# Editing an antibody against a STAS/SEC14 domain protein

The target is a STAS/SEC14 domain-containing protein from Myxococcota, possibly just one domain of it: MALRARFQGHLDAAEGARAADAFAERLAEATPPVAVIFDVREMSGYDSGARKAWQERLWPLRKRIASIRLRGGTPIVRMGGTTLGMLLGIRVHTE

The starting binder is an antibody Fv: VH: EVQLQQSGPELVKPGASVKISCKASGYDFTDSQMNWVKQSHGKNLEWIGLIRVYDGSTRYNQKFKGKATLTVDKSSRTAYMELLSLTSEDSAVYYCARGAIDVNFFAVWGAGTTVTVSS VL: DIQMTQTTSSLSASLGDRVTISCRASQDIKKMLHWYQQKPDGTVNLLIFYVSSLRSGVPSRFSGSGSGTDYSLTISNLEQEDIATYFCQQDNSSPLTFGGGTKLEIK

Folding the sequences together gives this model.
Amino acid sequence: MALRARFQGHLDAAEGARAADAFAERLAEATPPVAVIFDVREMSGYDSGARKAWQERLWPLRKRIASIRLRGGTPIVRMGGTTLGMLLGIRVHTE
Amino acid sequence: EVQLQQSGPELVKPGASVKISCKASGYDFTDSQMNWVKQSHGKNLEWIGLIRVYDGSTRYNQKFKGKATLTVDKSSRTAYMELLSLTSEDSAVYYCARGAIDVNFFAVWGAGTTVTVSS
Amino acid sequence: DIQMTQTTSSLSASLGDRVTISCRASQDIKKMLHWYQQKPDGTVNLLIFYVSSLRSGVPSRFSGSGSGTDYSLTISNLEQEDIATYFCQQDNSSPLTFGGGTKLEIK
């Protein structure tokens, strides 16, 4: 099963936490294994609190995730996504 | 929307058995697990066990092995709990509660079924 | 079995207050901790899963925190509809276990 999230602009800590809550609820309901796809083509950046919120929310559900793919992204955004995958123990593929 | 519809209240004598139903709608029933929870005296919640709908496999709280039997009927999208050899200690409200496969928080609860065991 | 303790069984507060409900596990539950609200009519709703994740549709005045053995649920700006009993539940180990509940009343 594939689960997608699309990001636009700058992701601050509060918005990042709300988005992470919504995604975690979808991930909990999804049939594993789940292929996660982050569309970051229009993402300009993120606060460190947003990345931390996503890591915290996905951690208890990490075994449901088979892979993470990043579509697009600036070097900073891509580093954020690969750091998230590393902290979850999940391989990240960039496109 | 996900809904769980439980059967109505039961007044039964000690030593009898009762079978409580929980009919599910609004989701893929086979891709879920049904939990059962006992509430005593309007207060204490105890997990009884779960049944995975796909394969009918069960896990029970050891306290309820021999007391409760969990089954499902996929065609009617109904989960059942049978309580055996009823005593006054079995008087409680019993809830069914749905979780996704291998997810052990309960996103949707039934309204509860009151079982009263009177001597 | 993992025992979940909510030492406060009943709590009175005023509208608009900030209240905190505590839940303690007998051993580390690795943030596998969820919160439920039971309304006076018996209706049970999931509020928070995995310590801090707010279920969609739950007001943002609800929040959760904690780690290890110590967890809490905070309700800011208390409203009349928040009259309920609140339960924590762990899923780190079988059997799944609940705290004894904290009944919240508005004075």
């Amino acid at each position: 099963m594939a689960l997608r999230a699309r990001f636009q602009g700058h992701l601050d800590a509060a918005e990042g936490a709300r988005a992470a809550d919504a995604f975690a609820e979808r991930l909990a309901e999804a049939t594993p294994p789940v292929a996660v796809i982050f569309d970051v083509r229009e993402m300009s950046g993120y606060d460190s609190g947003a990345r931390k919120a996503w890591q915290e929310r996905l951690w208890p559900l990490r075994k449901r995730i088979a892979s993470i793919r990043l579509r697009g992204g600036t070097p900073i955004v891509r580093m954020g996504g690969t750091t998230l995958g590393m902290l979850l123990g999940i391989r990240v593929h960039t496109e | 929307e996900v809904q769980l519809q439980q059967s109505g209240p039961e007044l039964v004598k000690p030593g009898a058995s009762v079978k409580i139903s929980c009919k599910a709608s609004g989701y893929d029933f086979t891709d879920s697990q049904m939990n059962w929870v006992k509430q005593s005296h309007g207060k204490n919640l105890e997990w009884i066990g779960l049944i995975r709908v796909y394969d009918g496999s069960t896990r029970y709280n050891q306290k309820f092995k021999g007391k409760a039997t969990l089954t499902v009927d996929k065609s009617s999208r109904t989960a059942y709990m049978e309580l055996l050899s009823l005593t006054s200690e079995d008087s409680a409200v019993y809830y069914c509660a749905r979780g996704a496969i291998d997810v052990n928080f309960f996103a949707v609860w039934g309204a509860g079924t009151t079982v009263t065991v009177s001597s | 079995d993992i025992q979940m303790t909510q030492t406060t069984s009943s709590l009175s507060a005023s509208l608009g207050d900030r209240v905190t409900i505590s839940c303690r596990a007998s051993q580390d539950i690795k943030k596998m901790l969820h919160w439920y609200q039971q309304k006076p009519d018996g209706t049970v709703n999931l509020l928070i899963f995995y310590v801090s994740s707010l279920r969609s549709g739950v007001p943002s005045r609800f929040s959760g925190s904690g780690s290890g053995t110590d967890y809490s649920l905070t309700i800011s700006n208390l409203e009349q509809e928040d009259i309920a009993t609140y339960f924590c539940q762990q899923d780190n180990s079988s059997p799944l276990t609940f705290g004894g509940g904290t009944k919240l009343e508005i004075k």

The site is mostly helical, with an acidic stretch (D21, A24, E25, A28, E29), a neighboring loop (T31, P32) and a second stretch mixing charged and nonpolar residues (E56, R57, P60, L61, R64). Target residues have no prefix, while binder residues carry H: or L: for the heavy or light chain, each numbered sequentially.

All structures and binding outcomes here are computed predictions, not measurements. Each variant is built from and compared with the reference, the best design so far.

## H:V103P/L:F49I

What do proline in CDR-H3 and isoleucine in the light framework do?

Prediction: Computed binding drops sharply. In the reference, H:V103 grazes A28 and R64, and L:F49 lies against A24 and E25. The variant cannot be placed reliably, so either a constrained loop or the missing ring could be responsible.

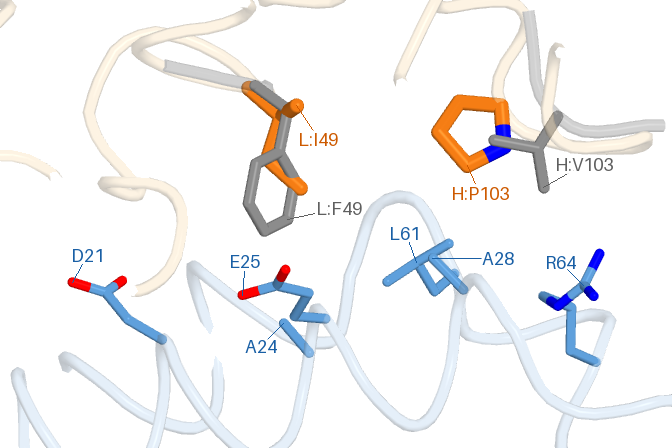
L:F49I/H:V103P overlaid on the reference pose near A24, E25, A28 and R64, with old side chains gray, new ones orange and target residues blue. Here and below, any dashes link polar atoms that lie close in one sampled model; only those that persist from model to model count as bonds in the text.

## L:S53D

How does aspartate fare in CDR-L2?

Prediction: Predicted affinity is much lower. L:S53 hydrogen-bonds to D21, and aspartate would put one negative charge beside another. Repulsion is a likely explanation, though there is no dependable pose to inspect.

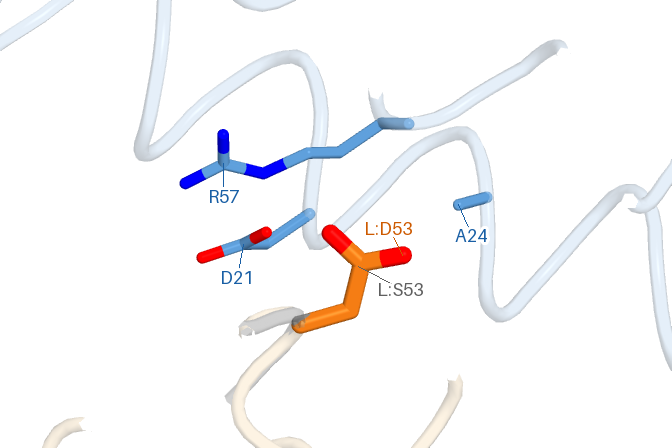
L:S53D overlaid near D21, A24 and R57.

## H:I101Q/H:V103D

What if two hydrophobic CDR-H3 residues turn polar?

Prediction: The pair is expected to hurt badly. H:I101 hydrogen-bonds to R64 through its backbone, which glutamine could also do, yet the variant finds no clear placement. Aspartate may be a poor neighbor for the nonpolar A28, which H:V103 brushes.

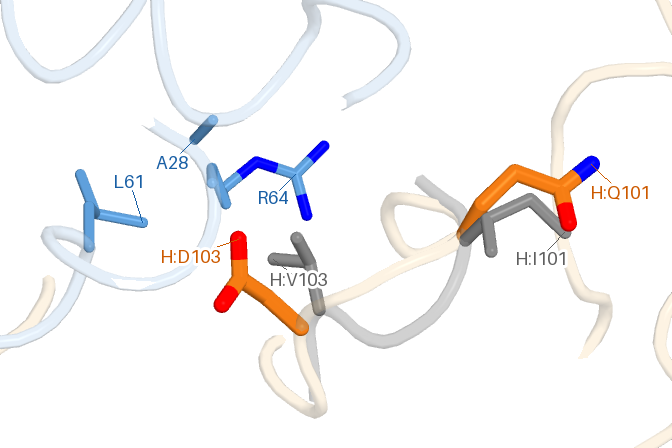
H:I101Q/H:V103D overlaid near A28, L61 and R64.

## H:R98H/L:S56R

What happens when CDR-H3 loses an arginine and CDR-L2 gains one?

Prediction: Predicted binding is far weaker. H:R98 forms a salt bridge with E29 that the shorter, mostly neutral histidine is unlikely to preserve. L:S56 hydrogen-bonds to E25 through backbone and side chain, an arrangement arginine may crowd. The new contacts are uncertain.

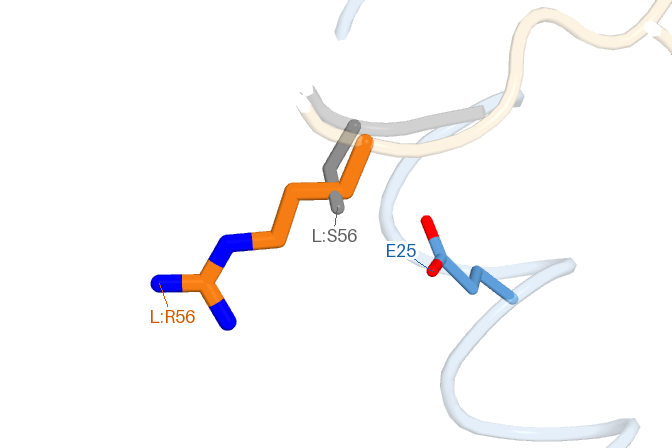
L:S56R overlaid near E25.

## H:I101Q/L:Y50L

How does the CDR-H3 glutamine combine with leucine in CDR-L2?

Prediction: The combination is predicted to be strongly deleterious. L:Y50 rests on P60 and L61, a nonpolar patch that a flat ring may cover better than leucine. With no trustworthy pose, that loss cannot be separated from the edit beside R64.

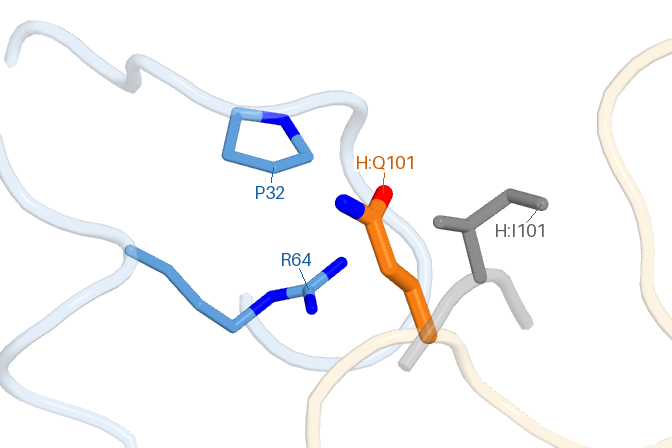
H:I101Q overlaid near P32 and R64.

## H:I101F/L:K30D

What about a ring in CDR-H3 and a charge reversal in CDR-L1?

Prediction: Computed binding goes down. The antibody adopts a different pose: in place of the backbone bond to R64, H:F101 meets I76 and M79 and makes a backbone hydrogen bond to T83. L:D30 bonds to K52 through its backbone, where the lysine had no steady partner. New contacts need not add up to a better interface.

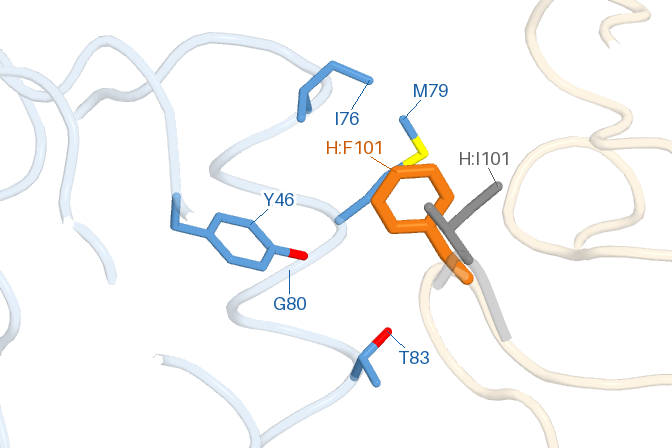
H:I101F near I76, M79 and T83, with the old binder overlaid on the new pose.

## H:D31N/L:R55K

Do conservative swaps in CDR-H1 and CDR-L2 matter?

Prediction: Predicted affinity is much higher, and this variant becomes the reference. L:R55 only skimmed E25, whereas L:K55 packs against it and forms a salt bridge. Meanwhile, the hydrogen bond from H:D31 to T31 fades to a slight contact with asparagine.

Lysine may fit beside E25 better than the bulkier arginine, and removing a negative charge may suit this acidic surface. Because the edits come together, neither can take sole credit.

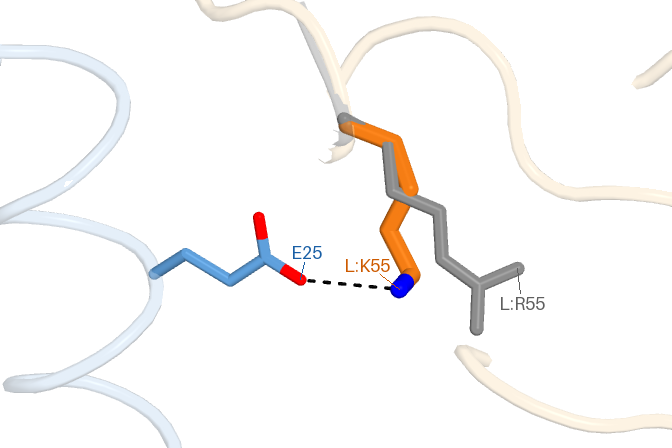
L:R55K beside E25.

## H:V103Y/L:M32N/L:S52N

What follows from tyrosine in CDR-H3 and asparagines in CDR-L1 and CDR-L2?

Prediction: These edits are expected to hurt considerably. The original contacts are all faint: H:V103 with A28 and R64, L:M32 with P60, and L:S52 with D21 and R57. They do not explain why the variant lacks a reliable pose.

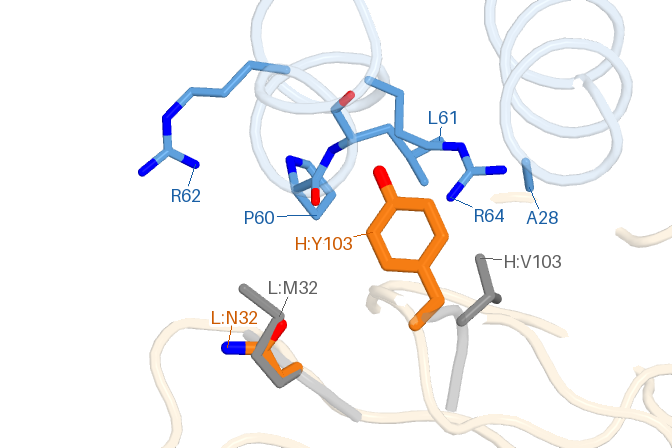
H:V103Y/L:M32N overlaid near A28, P60 and R64.

## L:Y50Q/L:K55N

How do two amide side chains fare in CDR-L2?

Prediction: Computed binding falls steeply. The edits remove the ring covering P60 and L61 and the charge paired with E25. Neutral amides probably replace neither well, and no convincing pose emerges.

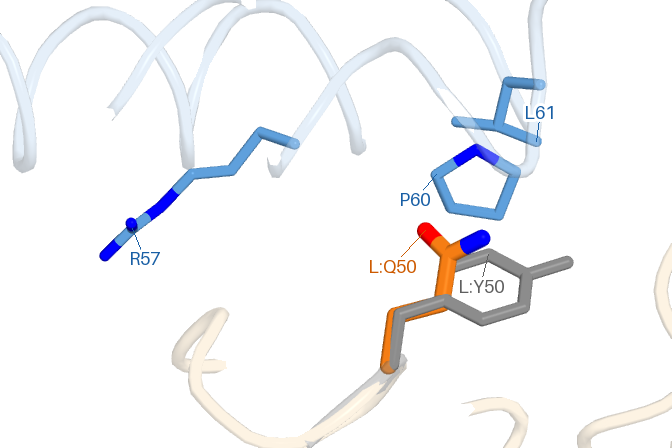
L:Y50Q overlaid near R57, P60 and L61.

## L:F49K/L:S52Q/L:L54K

What does extra positive charge, plus a glutamine, do in and around CDR-L2?

Prediction: Predicted binding is much weaker. In the reference, L:F49 covers A24 and E25, L:S52 grazes D21 and R57, and the L:L54 backbone bonds to D21. The variant's placement is uncertain, but complementary charge may be no substitute for the ring's packing.

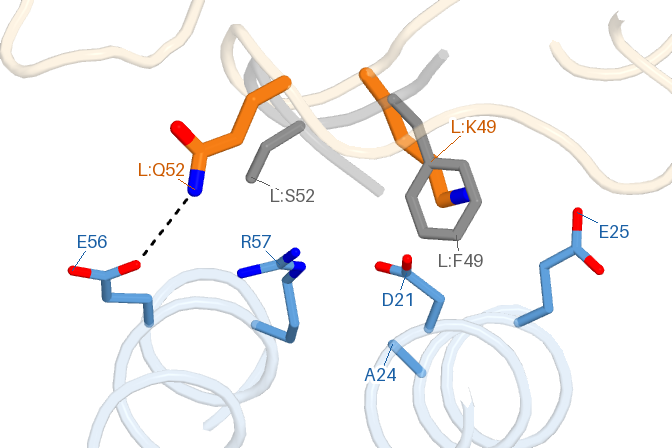
L:F49K/L:S52Q near D21, A24, E25 and R57.

## L:K31R/L:F49Y/L:K55Y

What if the light chain takes an arginine and two tyrosines?

Prediction: The set is predicted to be highly deleterious. L:K31, in CDR-L1, hardly reaches E56. Tyrosine cannot keep the L:K55 salt bridge to E25, and an added hydroxyl on L:F49 might disturb packing at A24 and E25. Without a settled pose, the cause stays open.

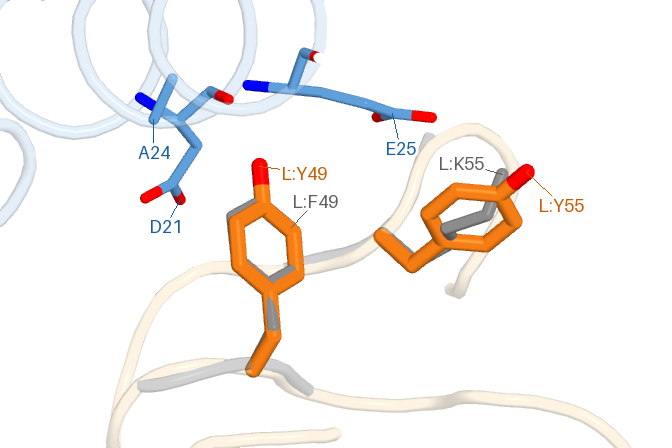
L:F49Y/L:K55Y overlaid near D21, A24 and E25.

## L:S52Y

What happens when a small CDR-L2 serine becomes tyrosine?

Prediction: Computed binding goes up, and the edit joins the reference. Serine made only glancing contact with D21 and R57, while tyrosine lies against E56 and R57. Long charged side chains also offer carbon surface to pack against, and the larger residue probably takes advantage of it.

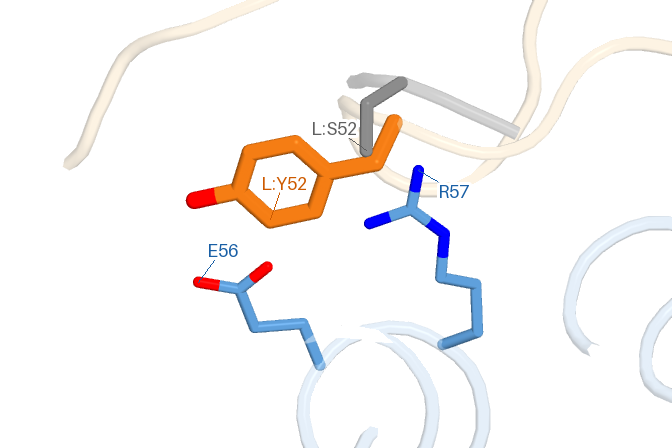
L:S52Y beside E56 and R57.

## H:F105V/L:S53E

What about a smaller CDR-H3 side chain with glutamate in CDR-L2?

Prediction: Predicted affinity is far lower. H:F105 sits against A28, which valine may not reach. L:S53 packs against and hydrogen-bonds to D21, so glutamate risks the same repulsion as aspartate. The variant has no well-defined pose.

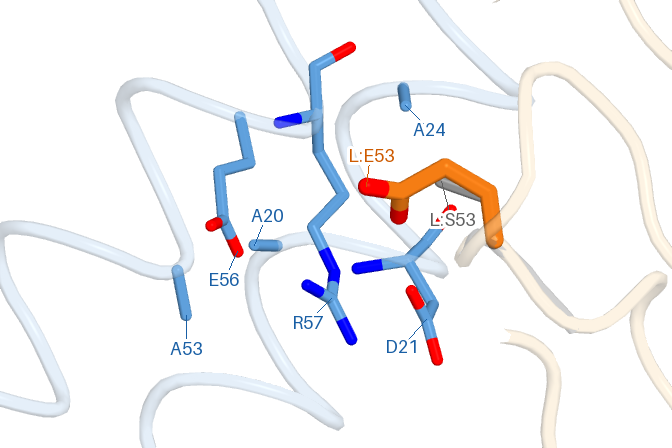
L:S53E overlaid near D21, A24 and R57.

## L:Y50L/L:L54K

How do leucine and lysine fare together in CDR-L2?

Prediction: They are expected to hurt substantially. The edited positions supply the ring on P60 and L61 and a backbone bond to D21, and the new contacts are unresolved. Every variant lacking L:Y50 has done poorly, suggesting that the ring matters, though none changes it alone.

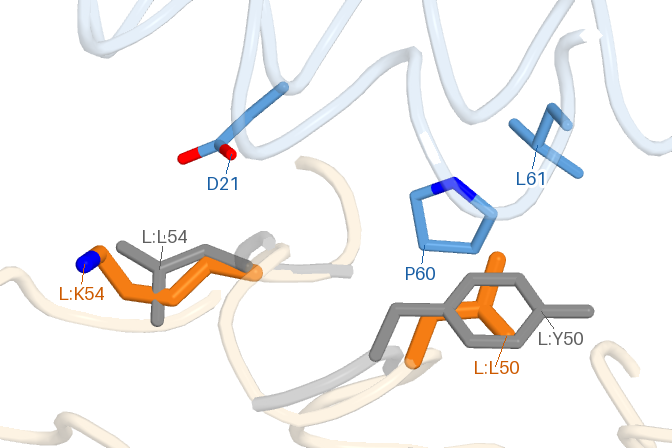
L:Y50L/L:L54K near D21, P60 and L61.

## H:R98K/L:F49H/L:L54A

What if three side chains shrink, across CDR-H3, the light framework and CDR-L2?

Prediction: Computed binding goes down a long way. H:K98 retains the salt bridge with E29, but L:H49 keeps only the A24 part of phenylalanine's packing, losing E25. L:A54 loses the backbone bond to D21, and the unedited L:S53 loses its bond there too. The contacts point toward the light chain without singling out an edit.

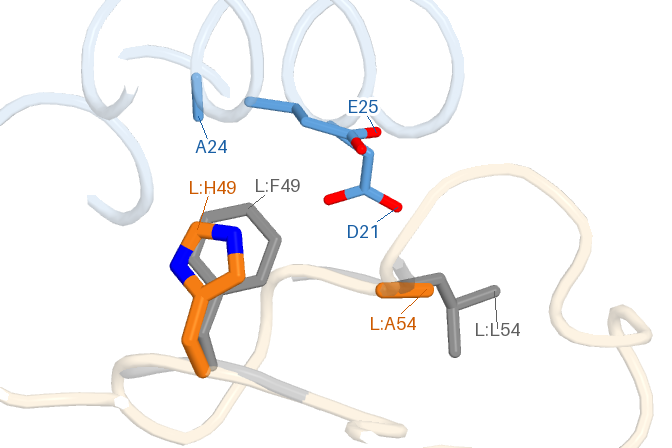
L:F49H/L:L54A near D21, A24 and E25.

## H:A107F/L:Y52V/L:L54K

What comes of adding a ring to CDR-H3 while CDR-L2 takes valine and lysine?

Prediction: Predicted binding is stronger, and all three edits are kept. H:A107 scarcely reached E29, whereas H:F107 packs against A28 and E29, and H:V103 now settles onto A28. L:V52 preserves tyrosine's packing with E56 and R57.

L:K54 only brushes D21 and E25, and the hydrogen bonds from L:L54 and L:S53 to D21 both disappear. Fuller packing around A28 may outweigh those losses, although the edits are not tested separately.

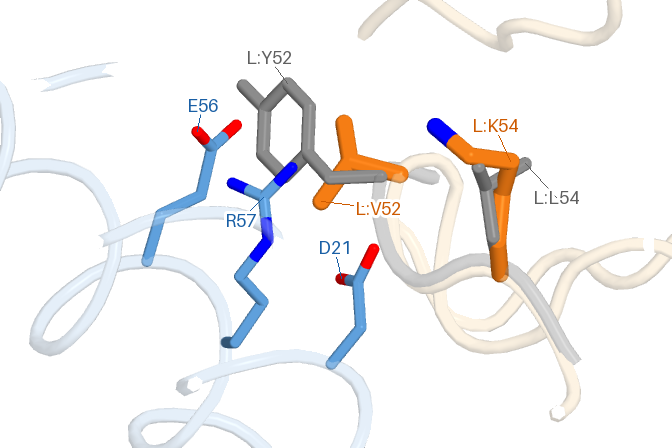
L:Y52V/L:L54K near D21, E56 and R57.

## The final design

This last variant is the best overall, with a confidently modelled interface and much higher predicted affinity than the start. Its net edits are H:D31N/H:A107F/L:S52V/L:L54K/L:R55K.

Final sequences: VH: EVQLQQSGPELVKPGASVKISCKASGYDFTNSQMNWVKQSHGKNLEWIGLIRVYDGSTRYNQKFKGKATLTVDKSSRTAYMELLSLTSEDSAVYYCARGAIDVNFFFVWGAGTTVTVSS VL: DIQMTQTTSSLSASLGDRVTISCRASQDIKKMLHWYQQKPDGTVNLLIFYVVSKKSGVPSRFSGSGSGTDYSLTISNLEQEDIATYFCQQDNSSPLTFGGGTKLEIK

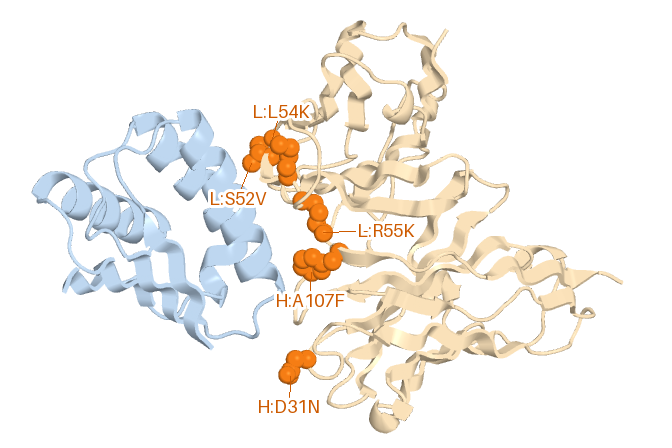
The final complex, with the target pale blue, the binder pale orange and side chains that differ from the start as orange spheres.

## What this target wants

The predictions favor well-placed positive charges, with H:R98 facing E29 and L:K55 facing E25, backed by hydrogen bonds from the small, polar L:S56. They also favor aromatic packing: L:F49 on A24 and E25, L:Y50 on P60 and L61, and H:F105 and H:F107 around A28. Smaller nonpolar residues fill in, with H:V103 on A28 and H:A100 on E29, while H:I101 holds R64 through its backbone. At L:52, either tyrosine or valine reaches E56 and R57.

The predictions argue against an acid at L:53, next to D21, even though the hydrogen bonds to D21 can be traded away. They also disfavor replacing the rings at L:49, L:50 and H:105, changing H:I101 or H:V103, or removing the charge from either salt bridge, although those warnings rest on combined edits.